The target is a PBP domain-containing protein from Eubacteriales, possibly just one domain of it.

Target sequence: MEKEEGHMTPNMERGARIIIHEWVKVRAWDKVLIVTSKEYLAEAKAMEKEASGKARSVNTLLVENKGRHVGIFFDDNEAVFDPYTAIIAATEYSLVTTKAAKRAIQRHKKFLSLPLATNDGRSFLEYDFLTMDTKKSRLMAKAFIKYLKYSEKVRVTTPAGTDMMFYKVGRDPGFFLTEF

Starting nanobody, numbered sequentially along the chain: QVQLVESGGGLVQTGGSLRLSCAASGRGIVPTAMGWFRQAPGKEREFVSSINTFNGRTFYANSVKGRFTISRDNAKNTVYLQMNSLKAEDTAVYYCAAQTQISDNSRKIEDYNYWGQGTQVTVSS

Backbone model:
């Protein structure tokens, strides 16, 4: 349930590079906002590092990992994402159903909902499947989130040596990435 | 990591005015609220005023309502406290503070993670 904040690792940095440059496709004109909680600060810092080398600006908004208050904030502050061109919601649970997220998506902003909750103590950014081609890794991520929604256990293997075990943690995860 | 630098304190006569400034700097993390607390000698630090950085909503302690006005300049990431009709009881060290996690109440001292060094305000008769 709770995840202890970890240190940035080489595999986490590799995953951040893929997310920033291949999934979100951050450009020099982008104003990037990363939304995360204290438990995932290492992941957020890895993505901030990669985005800062390219984007016009990179900022992080910290949220508490308490569902109702976080959802209410993003429902009550619909325009909070307006100053940004790209939003990476790297929280334990998805923000995609909030009014602020819907507004950002309707306004054609780059929006990634990347639930980071795992059951195996590893960072999501460290998983080897991210190194597959971008289309494959996005499909794997989507399939993984779907199976977490309907299963108590999911095991993922690949010919490249990926072998991961995931458990449902009692909340519905959500993955969402706008087309760029 | 947010660094806060206050300015504008000083000595003023009862009924006078002062304007405090607090410049926030730092990389990455966006403050969700900025505000002012004060501490008179022998007393606990107390809430004065705050402003949410994302919607501009303001909060005031009852003892300063109508006399103090908080505002911010987003371009400079600076918060101002305009203090009018000053009283001897307003004498204190004023601290700028920043909150970095979302909260529904920006008046609680325990929700503020970053603090300035303080600036002295002295109100004499």

Every structure and outcome described here is a computed prediction, not a laboratory measurement.

## Variant 1: G28H + V30D + F54S

In the starting binder, the first baseline, G28 and V30 of CDR1 form backbone hydrogen bonds with target T60. V30 also packs against target N59 and T60, and F54 of CDR2 against F73 and N77. With G28H + V30D + F54S, would the modelled complex be more or less stable?

Result: Much less stable. No reliable pose emerges. Replacing two hydrophobic side chains with polar ones may be costly, though no single edit can be blamed.

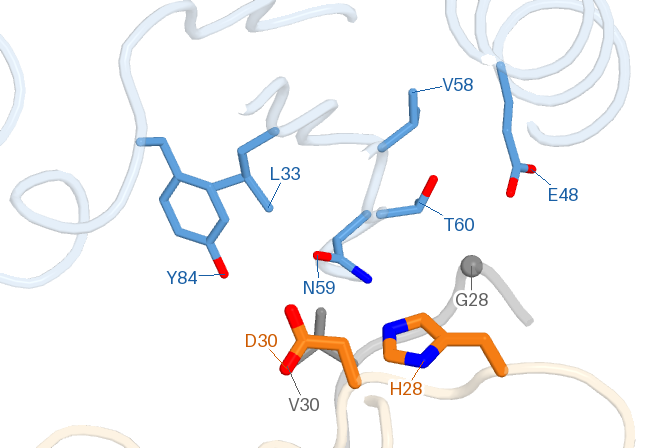
V30D and G28H laid onto the starting pose near target E48, N59 and T60, with old side chains gray, new ones orange and target residues blue. These views use one predicted model apiece and draw its polar contacts as dashes; only those that persist from model to model count as bonds in the text.

## Variant 2: G28T

Binder G28 holds target T60 through its backbone alone. Might G28T be expected to bind more poorly?

Result: No; binding should be similar, and the baseline stays. T28 keeps that bond, packs against and hydrogen-bonds to target E48, and adds a backbone-mediated bond to N59. Threonine fits, but the extra contacts bring no clear gain.

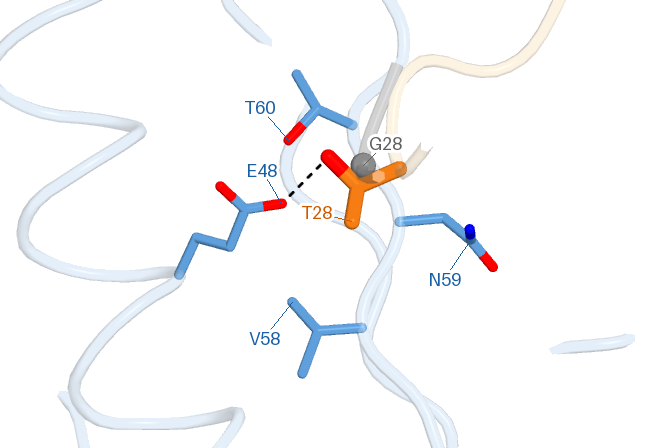
G28T beside target E48, V58, N59 and T60.

## Variant 3: N55V

Binder N55, in CDR2, hydrogen-bonds to target N77. Would swapping in N55V be an upgrade for predicted binding?

Result: No, a downgrade. Valine's side chain cannot hydrogen-bond, but with no dependable pose to inspect, the cause remains uncertain.

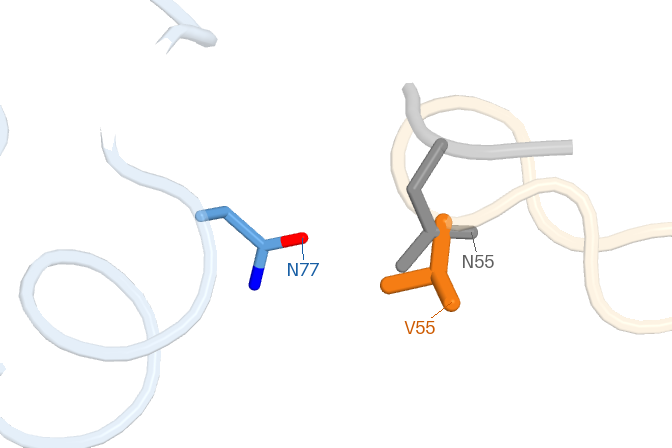
N55V near target N77.

## Variant 4: P31I + N113D

Neither P31 in the binder's CDR1 nor N113 in its CDR3 touches the target steadily. Is P31I + N113D predicted to bind more tightly than the baseline?

Result: Yes, far more tightly, and it becomes the baseline. D113 forms a salt bridge with target K38, while I31 makes no lasting contact. Binder V30 gains target L61 and binder Q101 gains L62 and V63, although the N55 bond to target N77 disappears. The charge pair is a plausible cause, but removing proline may also let CDR1 settle differently.

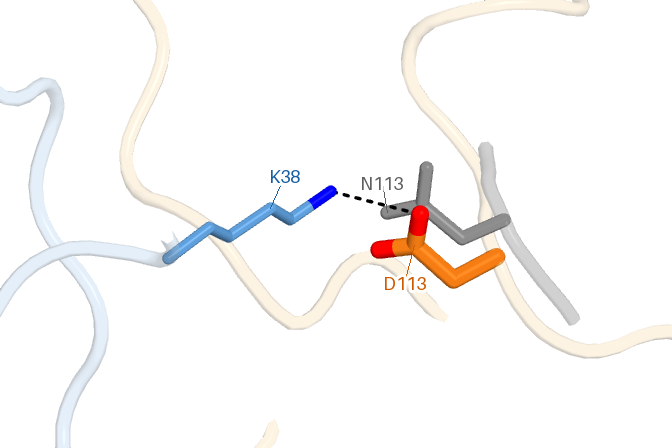
N113D with target K38.

## Variant 5: G28R + F54V + D113N

Binder G28 bonds to the backbone of target T60, F54 now rests on F73 and V80, and D113 pairs with K38. Would G28R + F54V + D113N make the computed complex more or less stable?

Result: Less stable. N113 loses the salt bridge, and V54 trades target F73 for N77. These losses probably outweigh the gains: R28 reaches target E48, S52 and N59, binder N55 regains N77, and binder I102 touches F74.

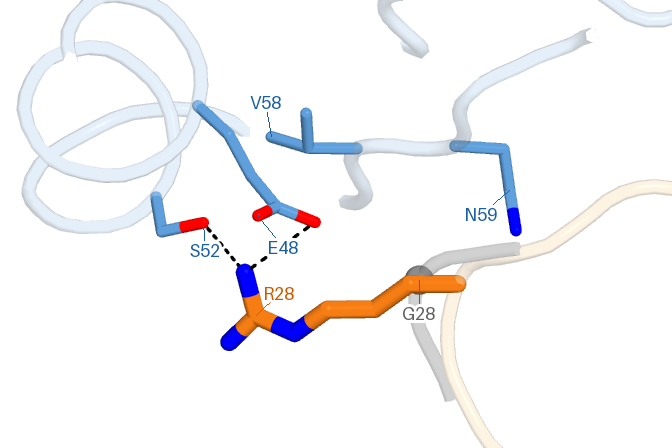
G28R among target E48, S52, V58 and N59.

## Variant 6: I29P + V30F + F54L

Binder I29 grazes target T60, V30 bonds to T60 and packs on it and L61, and F54 covers F73 and V80. Should we expect I29P + V30F + F54L to bind more poorly?

Result: Yes, much poorer binding is expected, and the pose is uncertain. Proline could distort the stretch that pairs with the target's strand, and phenylalanine could crowd position 30. The loss of the ring at 54 may contribute too.

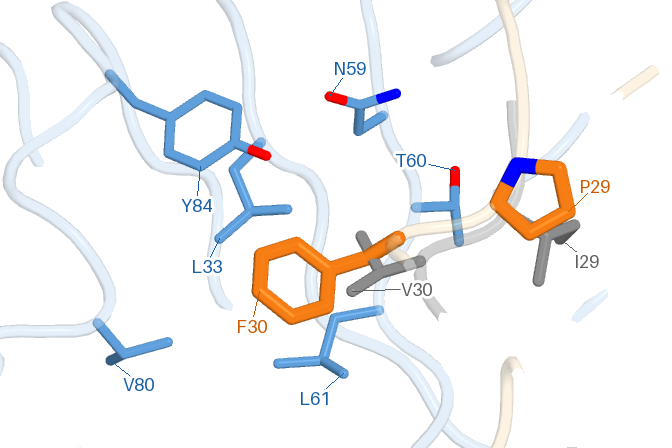
V30F and I29P near target L33, N59, T60, L61, V80 and Y84.

## Variant 7: G28A + V30Q

Binder G28 and V30 both pair with the backbone of target T60, and V30 lies against L61. Suppose G28A + V30Q went in: is that a predicted upgrade?

Result: No, a large downgrade, with no settled pose. Since position 28 accepts threonine, suspicion falls more on the long, polar glutamine in valine's hydrophobic spot, though neither edit is tested alone.

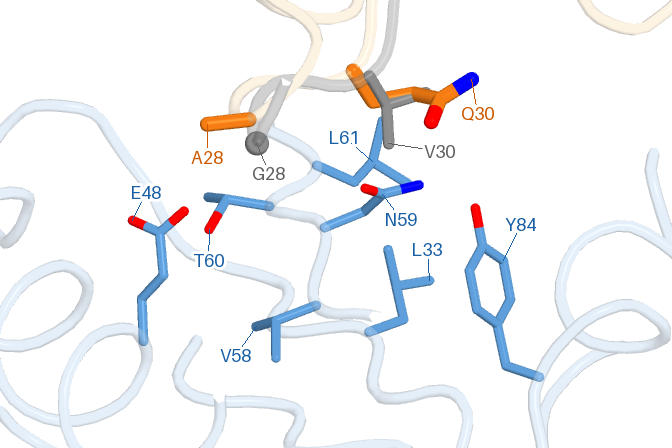
V30Q and G28A near target L33, E48, N59, T60 and L61.

## Variant 8: G28K + F54P + Q101H

Binder G28 bonds to target T60, F54 contacts F73 and V80, and Q101 of CDR3 lies along L62, V63 and E64. Does G28K + F54P + Q101H bind more tightly in the prediction?

Result: No, far less tightly. K28 keeps only the backbone bond, P54 touches target F73, N77 and V80, and H101 merely brushes L62 and E64. Binder I102 and D104 pick up target F74 and H69, respectively. Weaker packing at 101 may matter, as may proline's constraint on CDR2.

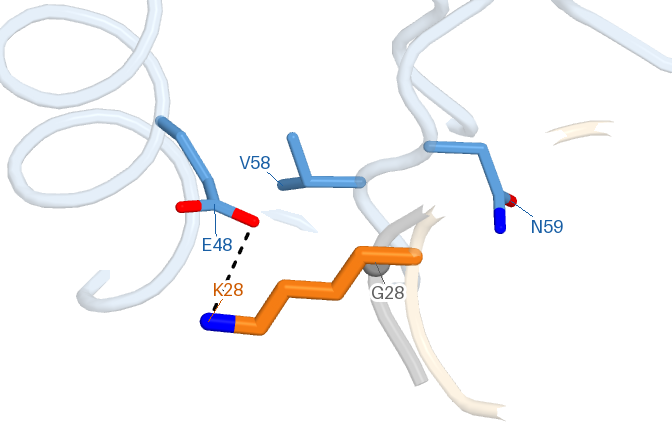
G28K beside target E48, V58 and N59.

## Variant 9: Q101V

Binder Q101 packs along target L62, V63 and E64. With Q101V, would the predicted complex be more or less stable?

Result: More stable, and this is the new baseline. V101 keeps those neighbours and adds target K38. A compact, branched side chain probably suits the nonpolar parts of this surface better than a flexible amide does.

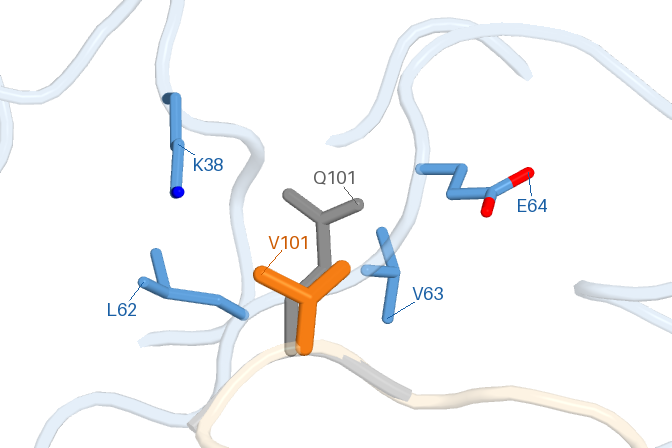
Q101V against target K38, L62, V63 and E64.

## Variant 10: N55R

Binder N55 now only skims target N77. Might N55R be expected to weaken binding?

Result: No; binding should be much the same, so the edit is not kept. R55 lies against target D76 and N77, and binder F54 gains L61. No salt bridge forms with D76, which may explain why the added charge achieves little.

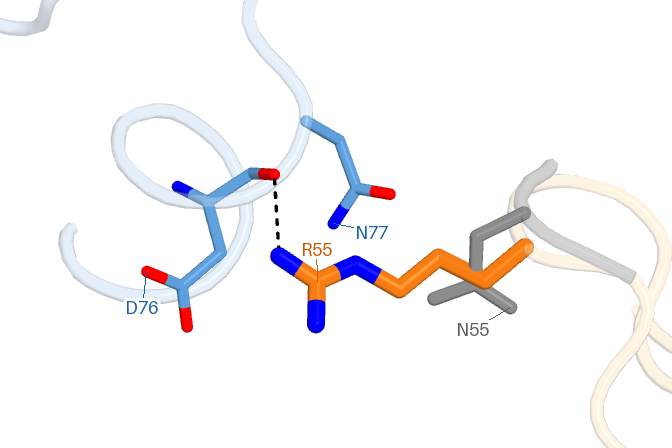
N55R beside target D76 and N77.

## Variant 11: G28T + I29L + N55R

Binder G28 pairs with the backbone of target T60, while I29 and N55 only lightly touch T60 and N77, respectively. Would G28T + I29L + N55R be an upgrade for modelled binding?

Result: Yes, an upgrade, and all three edits join the baseline. T28 again engages target E48 and N59, L29 packs on T60 and L62, and R55 hydrogen-bonds to the backbone of D76. Binder F54 gains target L61. G28T and N55R each changed little on earlier baselines, so leucine's fit may be the difference, or the edits may work together.

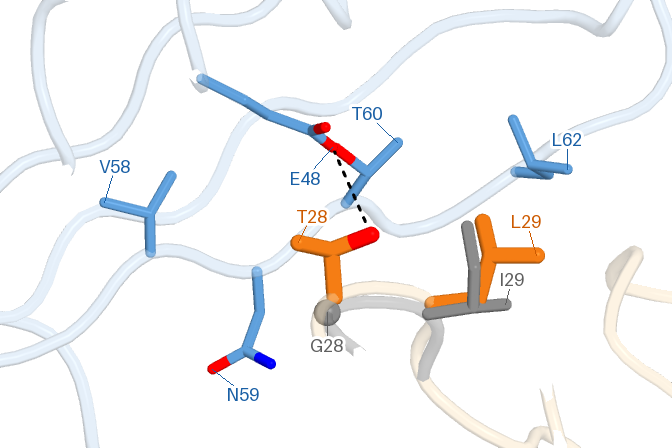
G28T and I29L along target E48, V58, N59, T60 and L62.

## Variant 12: R27D + V101I

Binder R27, in CDR1, grazes target V58 and N59, and V101 sits against K38, L62, V63 and E64. Is R27D + V101I computed to bind more tightly than the baseline?

Result: No, far less tightly, and its placement is unreliable. Isoleucine may overfill a snug site, or the charge reversal at 27 may be unwelcome on a face that carries target E48.

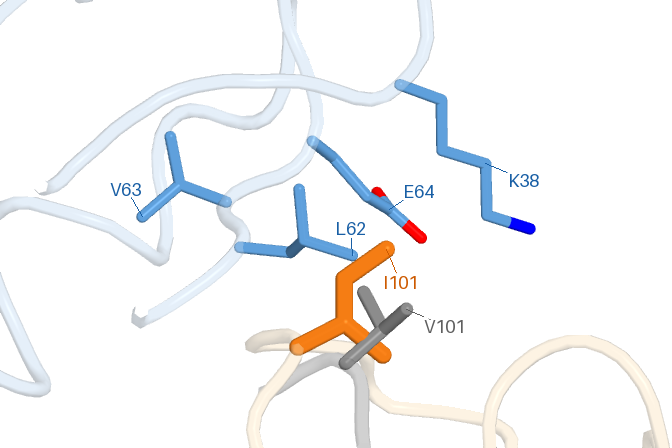
V101I near target K38, L62, V63 and E64.

## Variant 13: R55E + T100K + I102Y

Binder R55 bonds to the backbone of target D76, and T100 in CDR3 brushes L62. Binder I102 nestles among target L61, V63, F73 and F74, and its backbone pairs with L62. Would R55E + T100K + I102Y leave the modelled complex more or less stable?

Result: Much less stable. Y102 keeps the backbone bond but packs only on target F73. E55 loses D76 and just skims N77, while K100 rests on L62. Tyrosine probably fits the hydrophobic patch badly, and glutamate near target D76 may add repulsion.

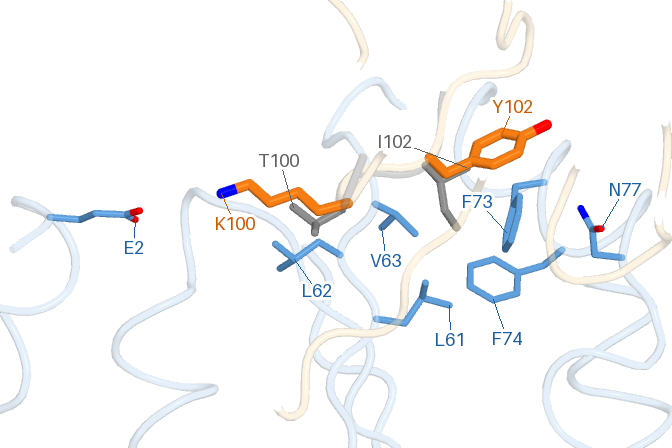
I102Y and T100K with target L61, L62, V63, F73 and F74.

## Variant 14: L29I + F54R + D104Y

Binder L29 contacts target T60 and L62, F54 covers L61, F73 and V80, and D104 in CDR3 grazes H69. Might L29I + F54R + D104Y be expected to bind more poorly?

Result: Yes, much poorer binding is expected. I29 retains only target L62, and R54 only F73. Y104 packs on target F73 and hydrogen-bonds to its backbone and to D76, apparently too little to offset thinner packing and a charge on a hydrophobic surface.

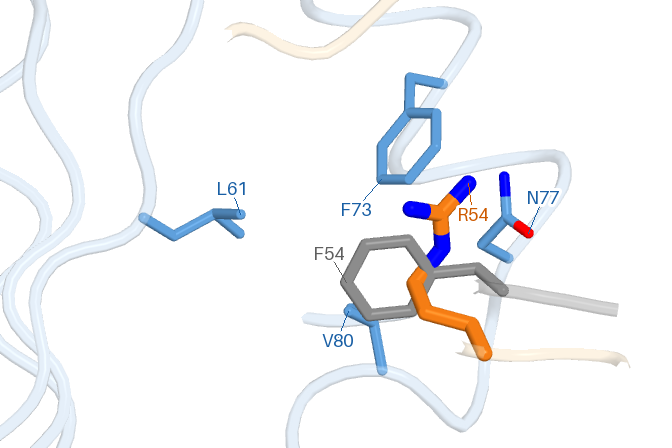
F54R facing target L61, F73, N77 and V80.

## Variant 15: T100V

Binder T100 makes only glancing contact with target L62. If someone swapped in T100V, would predicted binding improve?

Result: No, it is more of a wash, and the baseline stays. V100 touches target L62 just as lightly. The two side chains are similar in shape, and the hydroxyl seems to matter little here.

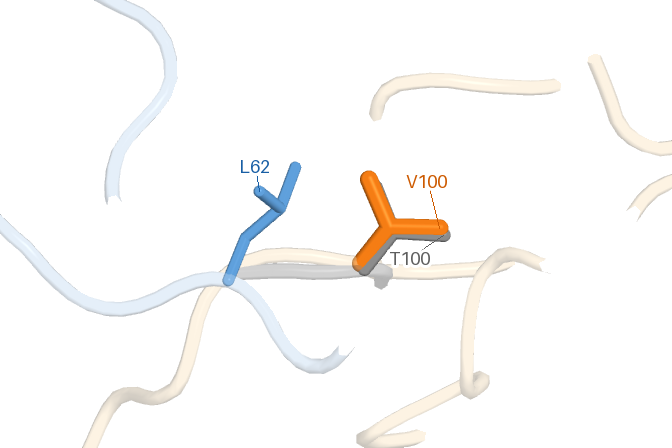
T100V next to target L62.

## Variant 16: L29S + I102V

Binder L29 packs on target T60 and L62, and I102 fills the patch formed by L61, V63, F73 and F74. Is L29S + I102V predicted to hold the target more tightly?

Result: No, far less tightly, with no convincing pose. Both edits remove hydrophobic bulk, which probably loosens the grip of CDR1 and CDR3, though their separate shares are unknown.

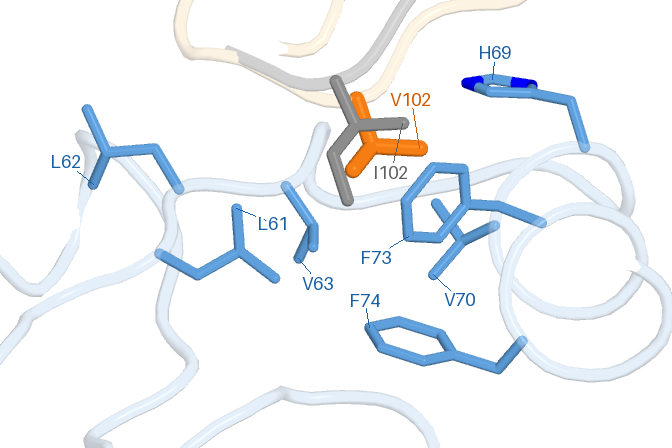
I102V near target L61, L62, V63, F73 and F74.

## Variant 17: R55S + D104S

Binder R55 hydrogen-bonds to the backbone of target D76, and D104 lies at the edge of H69. With R55S + D104S, would the computed complex be more or less stable?

Result: About equally stable, so the baseline is retained. Neither serine touches the target steadily, suggesting that the lost contacts are peripheral.

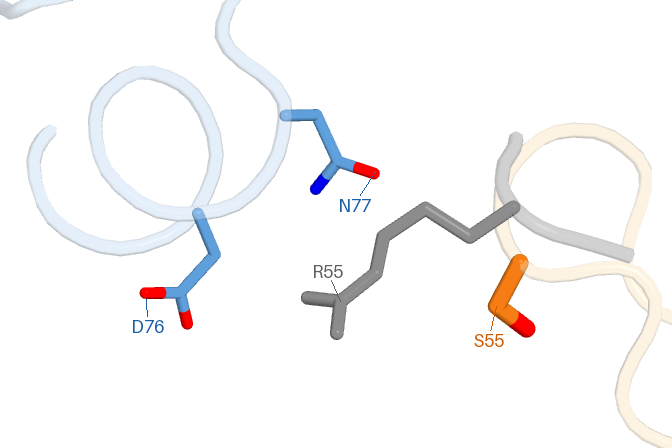
R55S near target D76 and N77.

## Variant 18: T28G + R55V + I102N

Binder T28 engages target E48, N59 and T60, R55 bonds to D76, and I102 packs among L61, V63, F73 and F74. Should T28G + R55V + I102N be expected to bind more poorly?

Result: Yes, far more poorly in the prediction. G28 keeps only the bond to target T60, and V55 scarcely reaches N77. N102 still pairs with target L62 and touches V63 and F73, but loses L61 and F74. An amide in this hydrophobic patch is a likely cost, although valine at 55 also did harm on its own earlier.

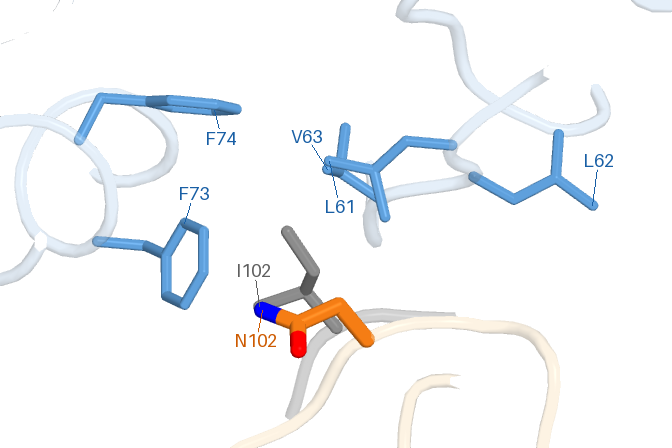
I102N among target L61, L62, V63, F73 and F74.

## What does this target want from a binder?

The best design is variant 11, which carries G28T + I29L + P31I + N55R + Q101V + N113D. It is predicted to bind far better than the start, with a confidently modelled interface.

Final sequence: QVQLVESGGGLVQTGGSLRLSCAASGRTLVITAMGWFRQAPGKEREFVSSINTFRGRTFYANSVKGRFTISRDNAKNTVYLQMNSLKAEDTAVYYCAAQTVISDNSRKIEDYDYWGQGTQVTVSS

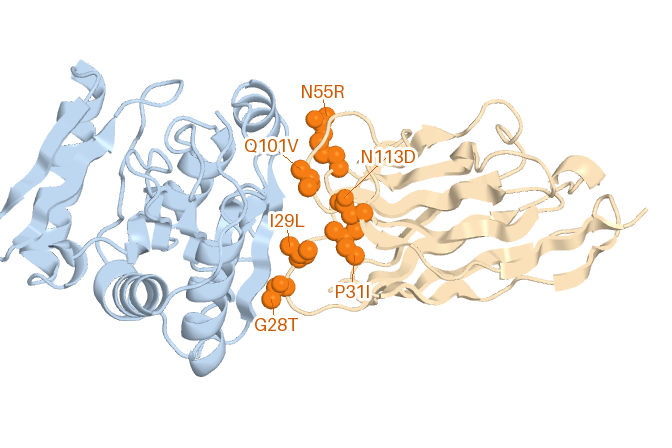
The final complex, with the target pale blue, the binder pale orange and side chains that differ from the start as orange spheres.

The predictions favor a binder that pairs its backbone with the target's strand, through positions 28 and 30 at T60 and position 102 at L62, and surrounds those bonds with well-fitted hydrophobic side chains. That means leucine at 29 against target T60 and L62, valine at 30 against L61, and valine at 101 between K38 and L62 to E64. Binder F54 and I102 cover the patch where target L61 and V63 meet the helix bearing F73, F74 and V80.

Around this core, the predictions favor aspartate at binder 113 opposite target K38, which arrives together with isoleucine at 31. Threonine at 28 fits beside target E48 but gives no clear gain alone. Binder positions 55, 100 and 104 tolerate some changes, although valine at 55 is best avoided.

The main risks appear to be polar or charged side chains in the hydrophobic core, and changes of size there. Every variant that replaces V30, F54 or I102 is predicted to bind worse, though each also carries other edits.